The target was Ubiquitin-like protein 5.

Target sequence: MIEVVCNDRLGKKVRVKCNTDDTIGDLKKLIAAQTGTHWSKIVLKKWYTIFKDHISLGDYEIHDGMNLELYYQ

Starting binder: GEPHMSIEELIERIEDIAEMIRSYQKQFARYIRLFLEAARSGRGSEEKAEKYYELAEDHAAELPEMFRELLELMRRLMEALQ

This is the structural model for those sequences.
Amino acid sequence: MIEVVCNDRLGKKVRVKCNTDDTIGDLKKLIAAQTGTHWSKIVLKKWYTIFKDHISLGDYEIHDGMNLELYYQ
Amino acid sequence: GEPHMSIEELIERIEDIAEMIRSYQKQFARYIRLFLEAARSGRGSEEKAEKYYELAEDHAAELPEMFRELLELMRRLMEALQ
């Protein structure tokens, strides 16, 4: 169980508890539940990496407390 | 703006890119190791190997631009110090 901090362009933080075995798609669905947005409209990135839905948080080495950039398309 | 950056902003951006370069190089090496581990497993491992190849490729693809941007910012900082 880790907590990921997703920061949107408006400065709002969305904190999500998840597992490293979850996929990015799973994380997007958790974010969608908290924000009222459809999960497919969510883009997550860090620096130059746009996270792909089918890859696990563990494979990306997303750690507890890590900040991710949150965008809506 | 990118067109006008203070000396402090230039320093901070250089530090950020340097950290990004270190991280992407570390991840690139990690994905190569995971790719080779998958390949050594032999049977039924092609999908996993393709995943790690893709991740390695994604991280490697960003490095040349990061190096170029870092050197450009360093040159701008040198000019600002004159």

All structures and binding effects described here were computed, and none was measured.

## Variant 1: Q27→L + K51→P

Under Q27→L + K51→P, the binder's predicted affinity fell sharply. Its Q27, in helix 1, had hydrogen-bonded to target E61, and its K51, in helix 2, had formed a salt bridge with target D59. The variant could not be placed reliably on the target. Neither new side chain can make those bonds, and proline disrupts helices, so either swap could have been responsible. The starting design remained the template for further swaps.

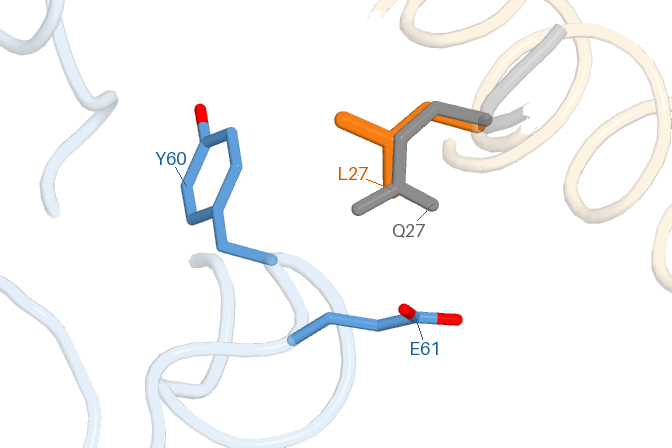
Binder Q27→L is shown with the old side chain gray, the new one orange, and target Y60 and E61 blue. These views use one predicted model apiece and draw its polar contacts as dashes; the discussion ignores those that don't recur across predictions.

## Variant 2: D16→E

When D16→E was made, modelled binding stayed put. Neither acid at this helix 1 position kept contact with the target, so the extra methylene presumably had nothing to engage. The template kept D16.

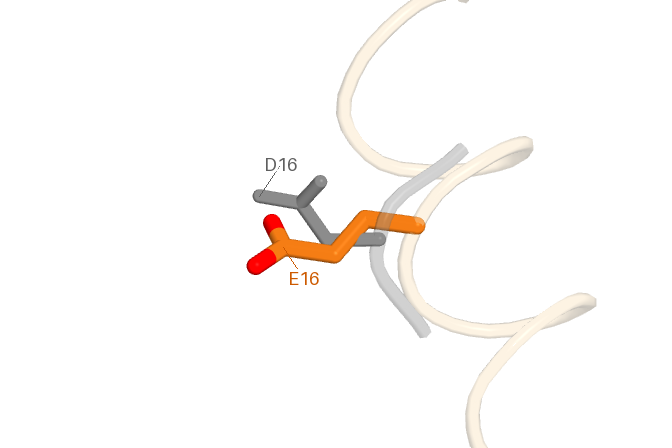
Binder D16→E is shown, with no target residue near enough to draw.

## Variant 3: H59→F + E62→D

For the H59→F + E62→D variant, the interface was predicted to bind far worse. In helix 2, H59 had only grazed target T49, while E62 had rested against target Y48. No dependable binding arrangement emerged afterward, leaving it unclear whether the nonpolar ring, the shorter acid or both did the damage. The pair was discarded.

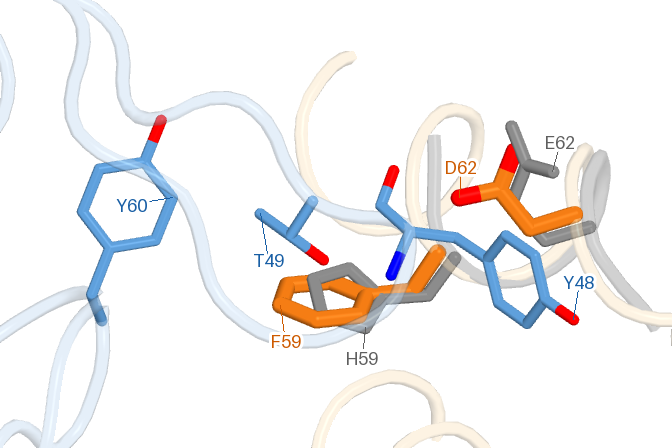
The H59→F + E62→D variant is overlaid on the earlier design's pose, beside target Y48, T49 and Y60.

## Variant 4: M20→V + K26→R

Under M20→V + K26→R, both in helix 1, computed affinity moved upward. Binder V20 lay against target W47 and Y48, as methionine had, and neither lysine nor arginine at position 26 held a steady contact. Compact valine may have fitted those rings with less loss of flexibility, but the contacts did not explain the gain or assign it to either swap. Both entered the template.

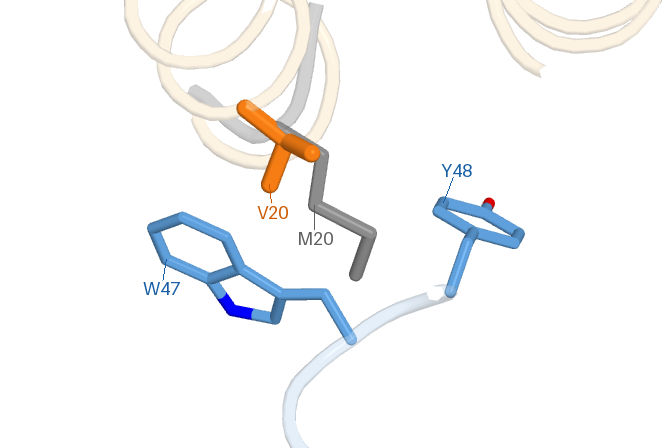
Binder M20→V is shown beside target W47 and Y48.

## Variant 5: M66→A

When M66→A was made in helix 2, predicted binding went up. Alanine still touched target Y48, but the contacts of helix 1 shifted. Binder R13 and D16 now met target W47, while binder S23 and Y24 left it. Binder Y24 gained a hydrogen bond to the backbone of target K46, and binder R30 lost its bond to the backbone of target G58. Removing bulk probably let the helices settle better around the target's aromatic loop. A66 was carried forward.

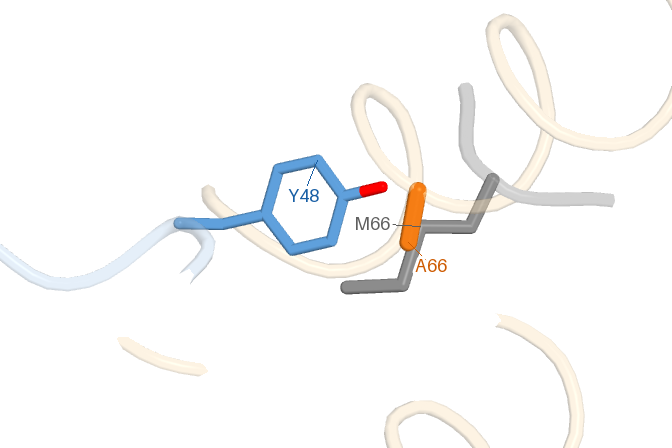
Binder M66→A is shown next to target Y48.

## Variant 6: H59→K

For the H59→K variant, the modelled interface bound better. Histidine at this helix 2 position had scarcely reached target T49, whereas lysine hydrogen-bonded to it. The longer, flexible side chain likely brought a donor within range of the threonine hydroxyl. K59 joined the template.

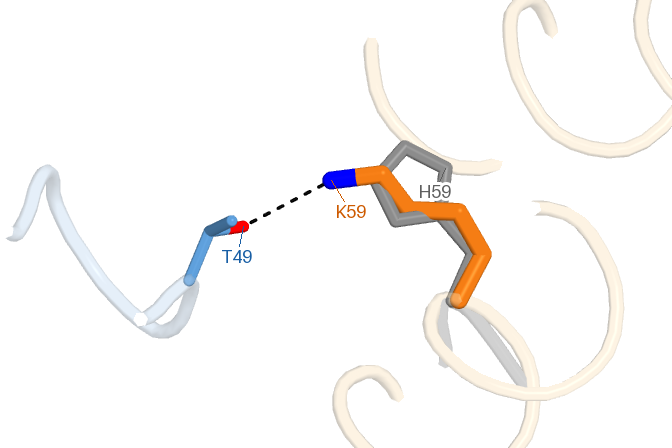
Binder H59→K is shown with target T49.

## Variant 7: D16→Q + Y31→W

Under D16→Q + Y31→W, both in helix 1, predicted affinity moved downward. Binder Q16 kept the contact with target W47. Like the tyrosine it replaced, W31 hydrogen-bonded to the backbone of target D59, but it no longer packed against that residue. Binder Y52 also lost its hydrogen bond to target D59, and binder L55 its contact with target I55. The larger ring may have disturbed its neighbours, though this variant alone could not separate the swaps. Neither was kept.

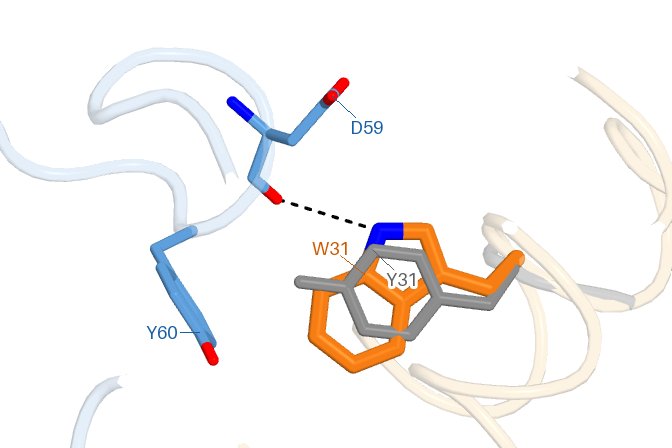
Binder Y31→W is shown near target D59 and Y60.

## Variant 8: A66→Y

When A66→Y was made, computed binding dropped steeply. The new tyrosine reached from helix 2 to target W47 and Y48 and hydrogen-bonded to the latter's backbone. However, binder V20 and Y24 stopped packing against target Y48, and Y24 lost its own bond to that backbone. The bulky ring apparently won its contacts at the expense of more valuable ones on helix 1. The template retained alanine.

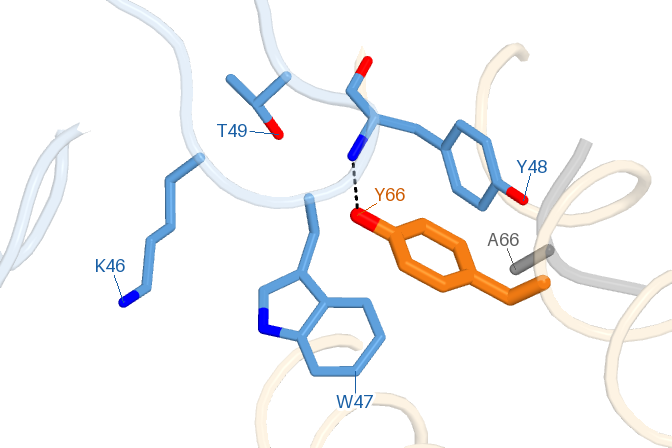
Binder A66→Y is shown among target K46, W47, Y48 and T49.

## Variant 9: D16→Q

For the D16→Q variant, the interface was predicted to bind about as before. Acid and amide both leaned against target W47, suggesting that the charge mattered little. By isolating this swap, the variant also pointed to Y31→W as the likely source of the loss in variant 7. D16 stayed.

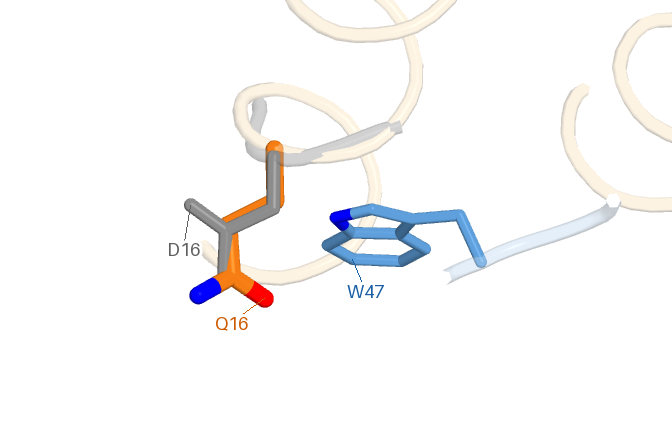
Binder D16→Q is shown beside target W47.

## Variant 10: A66→M

Under A66→M, modelled affinity declined. The restored methionine touched target Y48, as alanine had, but binder I17 parted from target W47 and binder V20 from target Y48. Alanine, methionine and tyrosine thus fared progressively worse with size, consistent with bulk here holding the target loop away from helix 1. The swap was dropped.

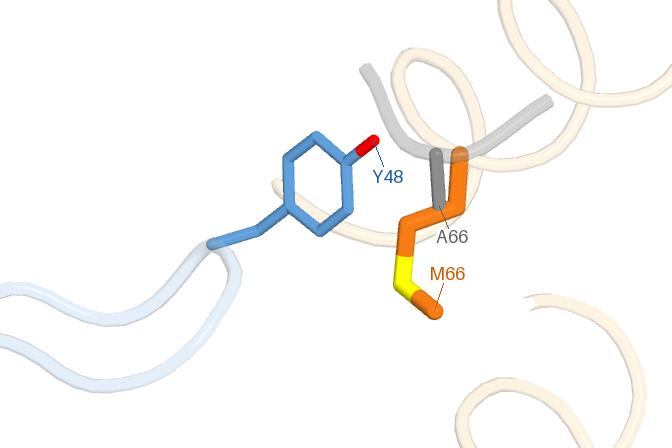
Binder A66→M is shown with target Y48.

## Variant 11: R68→E + E69→S

When R68→E + E69→S was made in helix 2, predicted binding held roughly level. Position 68 had no lasting target contact with either charge. Binder S69 preserved the hydrogen bond that glutamate had made to target Y48 and also packed against that residue, without evident benefit. The template was unchanged.

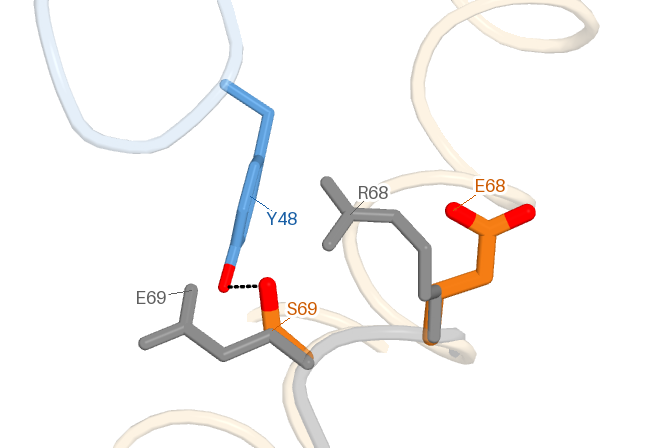
Binder R68→E + E69→S is shown with target Y48.

## Variant 12: L63→I + E69→S

For the L63→I + E69→S variant, the computed interface bound much the same. Neither leucine nor its isomer at position 63 in helix 2 engaged the target steadily. Binder S69 again kept the hydrogen bond to target Y48 and added packing. Neither swap was adopted.

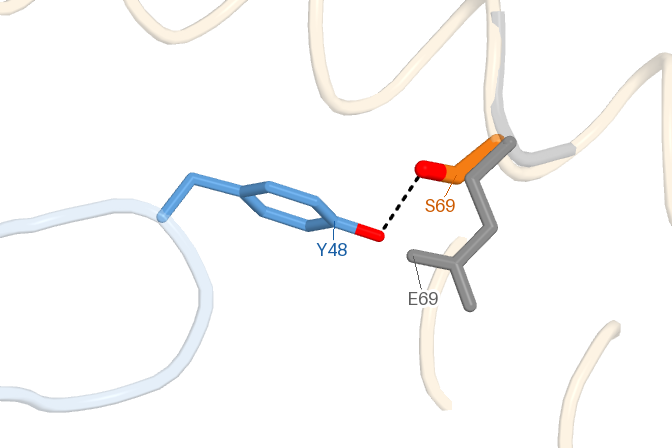
Binder E69→S is shown beside target Y48.

## Variant 13: A80→K

Under A80→K, expected affinity hardly moved. This position, near the end of helix 2, made no persistent target contact before or after, which probably explained why the added charge was tolerated. The template kept A80.

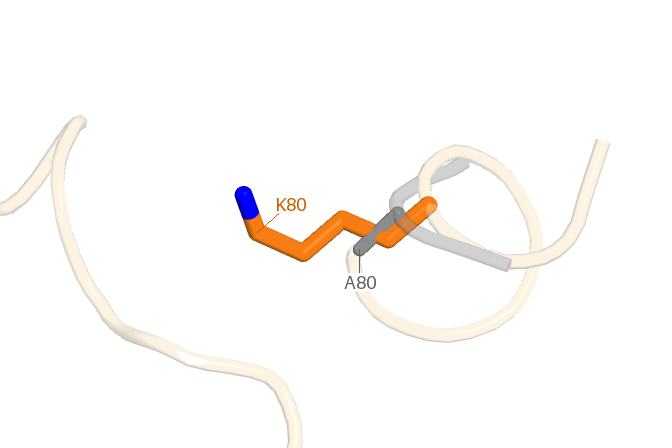
Binder A80→K is shown, with the target too distant to draw.

## Variant 14: E69→S

When E69→S was made alone, modelled binding stayed about the same. Serine once more hydrogen-bonded to target Y48 and lay against it. A tyrosine hydroxyl can pair with either a carboxylate or another hydroxyl, so the charge at this binder position seemed dispensable. E69 was retained.

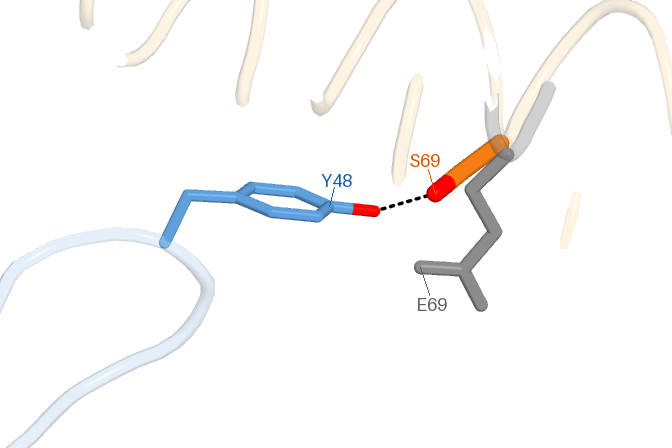
The lone binder swap E69→S is shown with target Y48.

## Variant 15: I17→V

For the I17→V variant, the interface was expected to bind essentially no differently. Valine maintained this helix 1 contact with target W47, suggesting that isoleucine's extra carbon contributed little. Binder E69 gained packing against target Y48, to no clear effect. I17 remained.

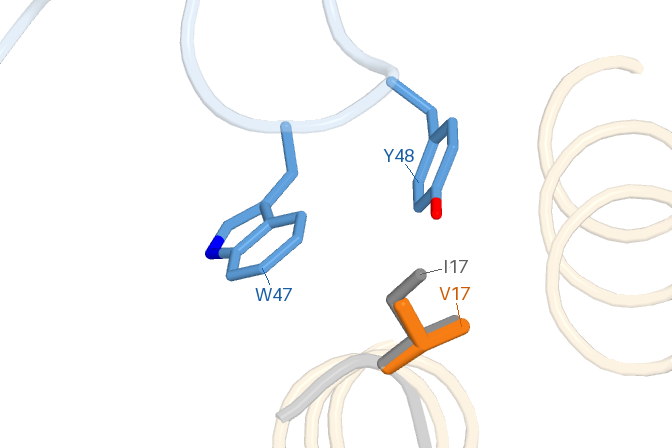
Binder I17→V is shown near target W47 and Y48.

## Variant 16: E54→Q + E62→S

Under E54→Q + E62→S, both in helix 2, predicted affinity fell. Binder E54 had formed a salt bridge with target K52 and a hydrogen bond with target H54, and Q54 held neither. Binder E62 had lain against target Y48 and T49 and hydrogen-bonded to T49, whereas S62 bonded only to the backbone of target Y48. Binder Q27 also lost its hydrogen bond to target E61. Lost charge, shorter reach or both could have accounted for the decline, and the pair was set aside.

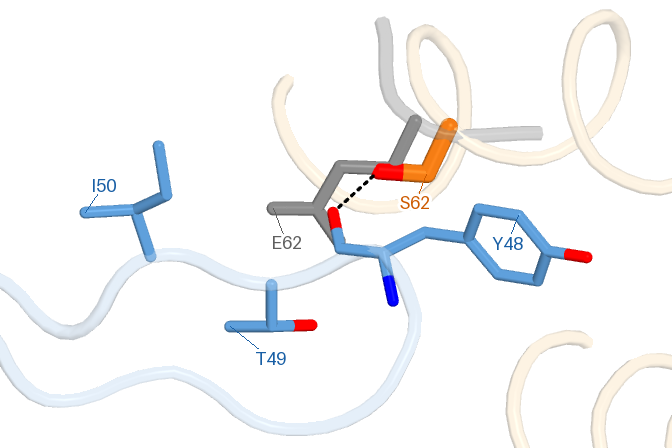
Binder E62→S is shown beside target Y48, T49 and I50.

## The resulting design

The best design was variant 6, carrying M20→V + K26→R + H59→K + M66→A. It was predicted to bind far better than the start, with a confidently modelled interface.

Final binder: GEPHMSIEELIERIEDIAEVIRSYQRQFARYIRLFLEAARSGRGSEEKAEKYYELAEDKAAELPEAFRELLELMRRLMEALQ

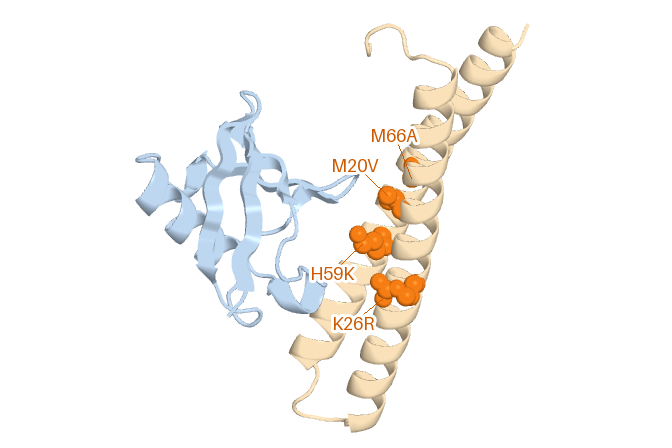
The whole final complex is shown with the target pale blue, the binder pale orange, and side chains that differ from the start as orange spheres.

Around the target's W47 and Y48 loop, the predictions favored close packing without crowding. That meant compact nonpolar side chains at binder positions 17 and 20, with binder Y24 hydrogen-bonding to the neighbouring target backbone. The clearest preference was for a small residue, alanine, at binder position 66.

Elsewhere they favored complementary polar groups with enough reach. Binder K59 and E62 hydrogen-bonded to target T49, and binder E54 and D58 paired with target K52. Binder Y31, K51 and Y52 surrounded target D59, while binder Q27, R30 and, in the final model, R26 engaged target E61. Among these, only K59 was isolated as an improvement.

The swaps tried at binder positions 16, 17, 63, 68, 69 and 80 made little predicted difference. The predictions argued against bulk at 66 and probably tryptophan at 31. They also disfavored the paired swaps that removed or shortened polar side chains at 27 and 51, at 59 and 62, and at 54 and 62, the first of which also put proline in a helix.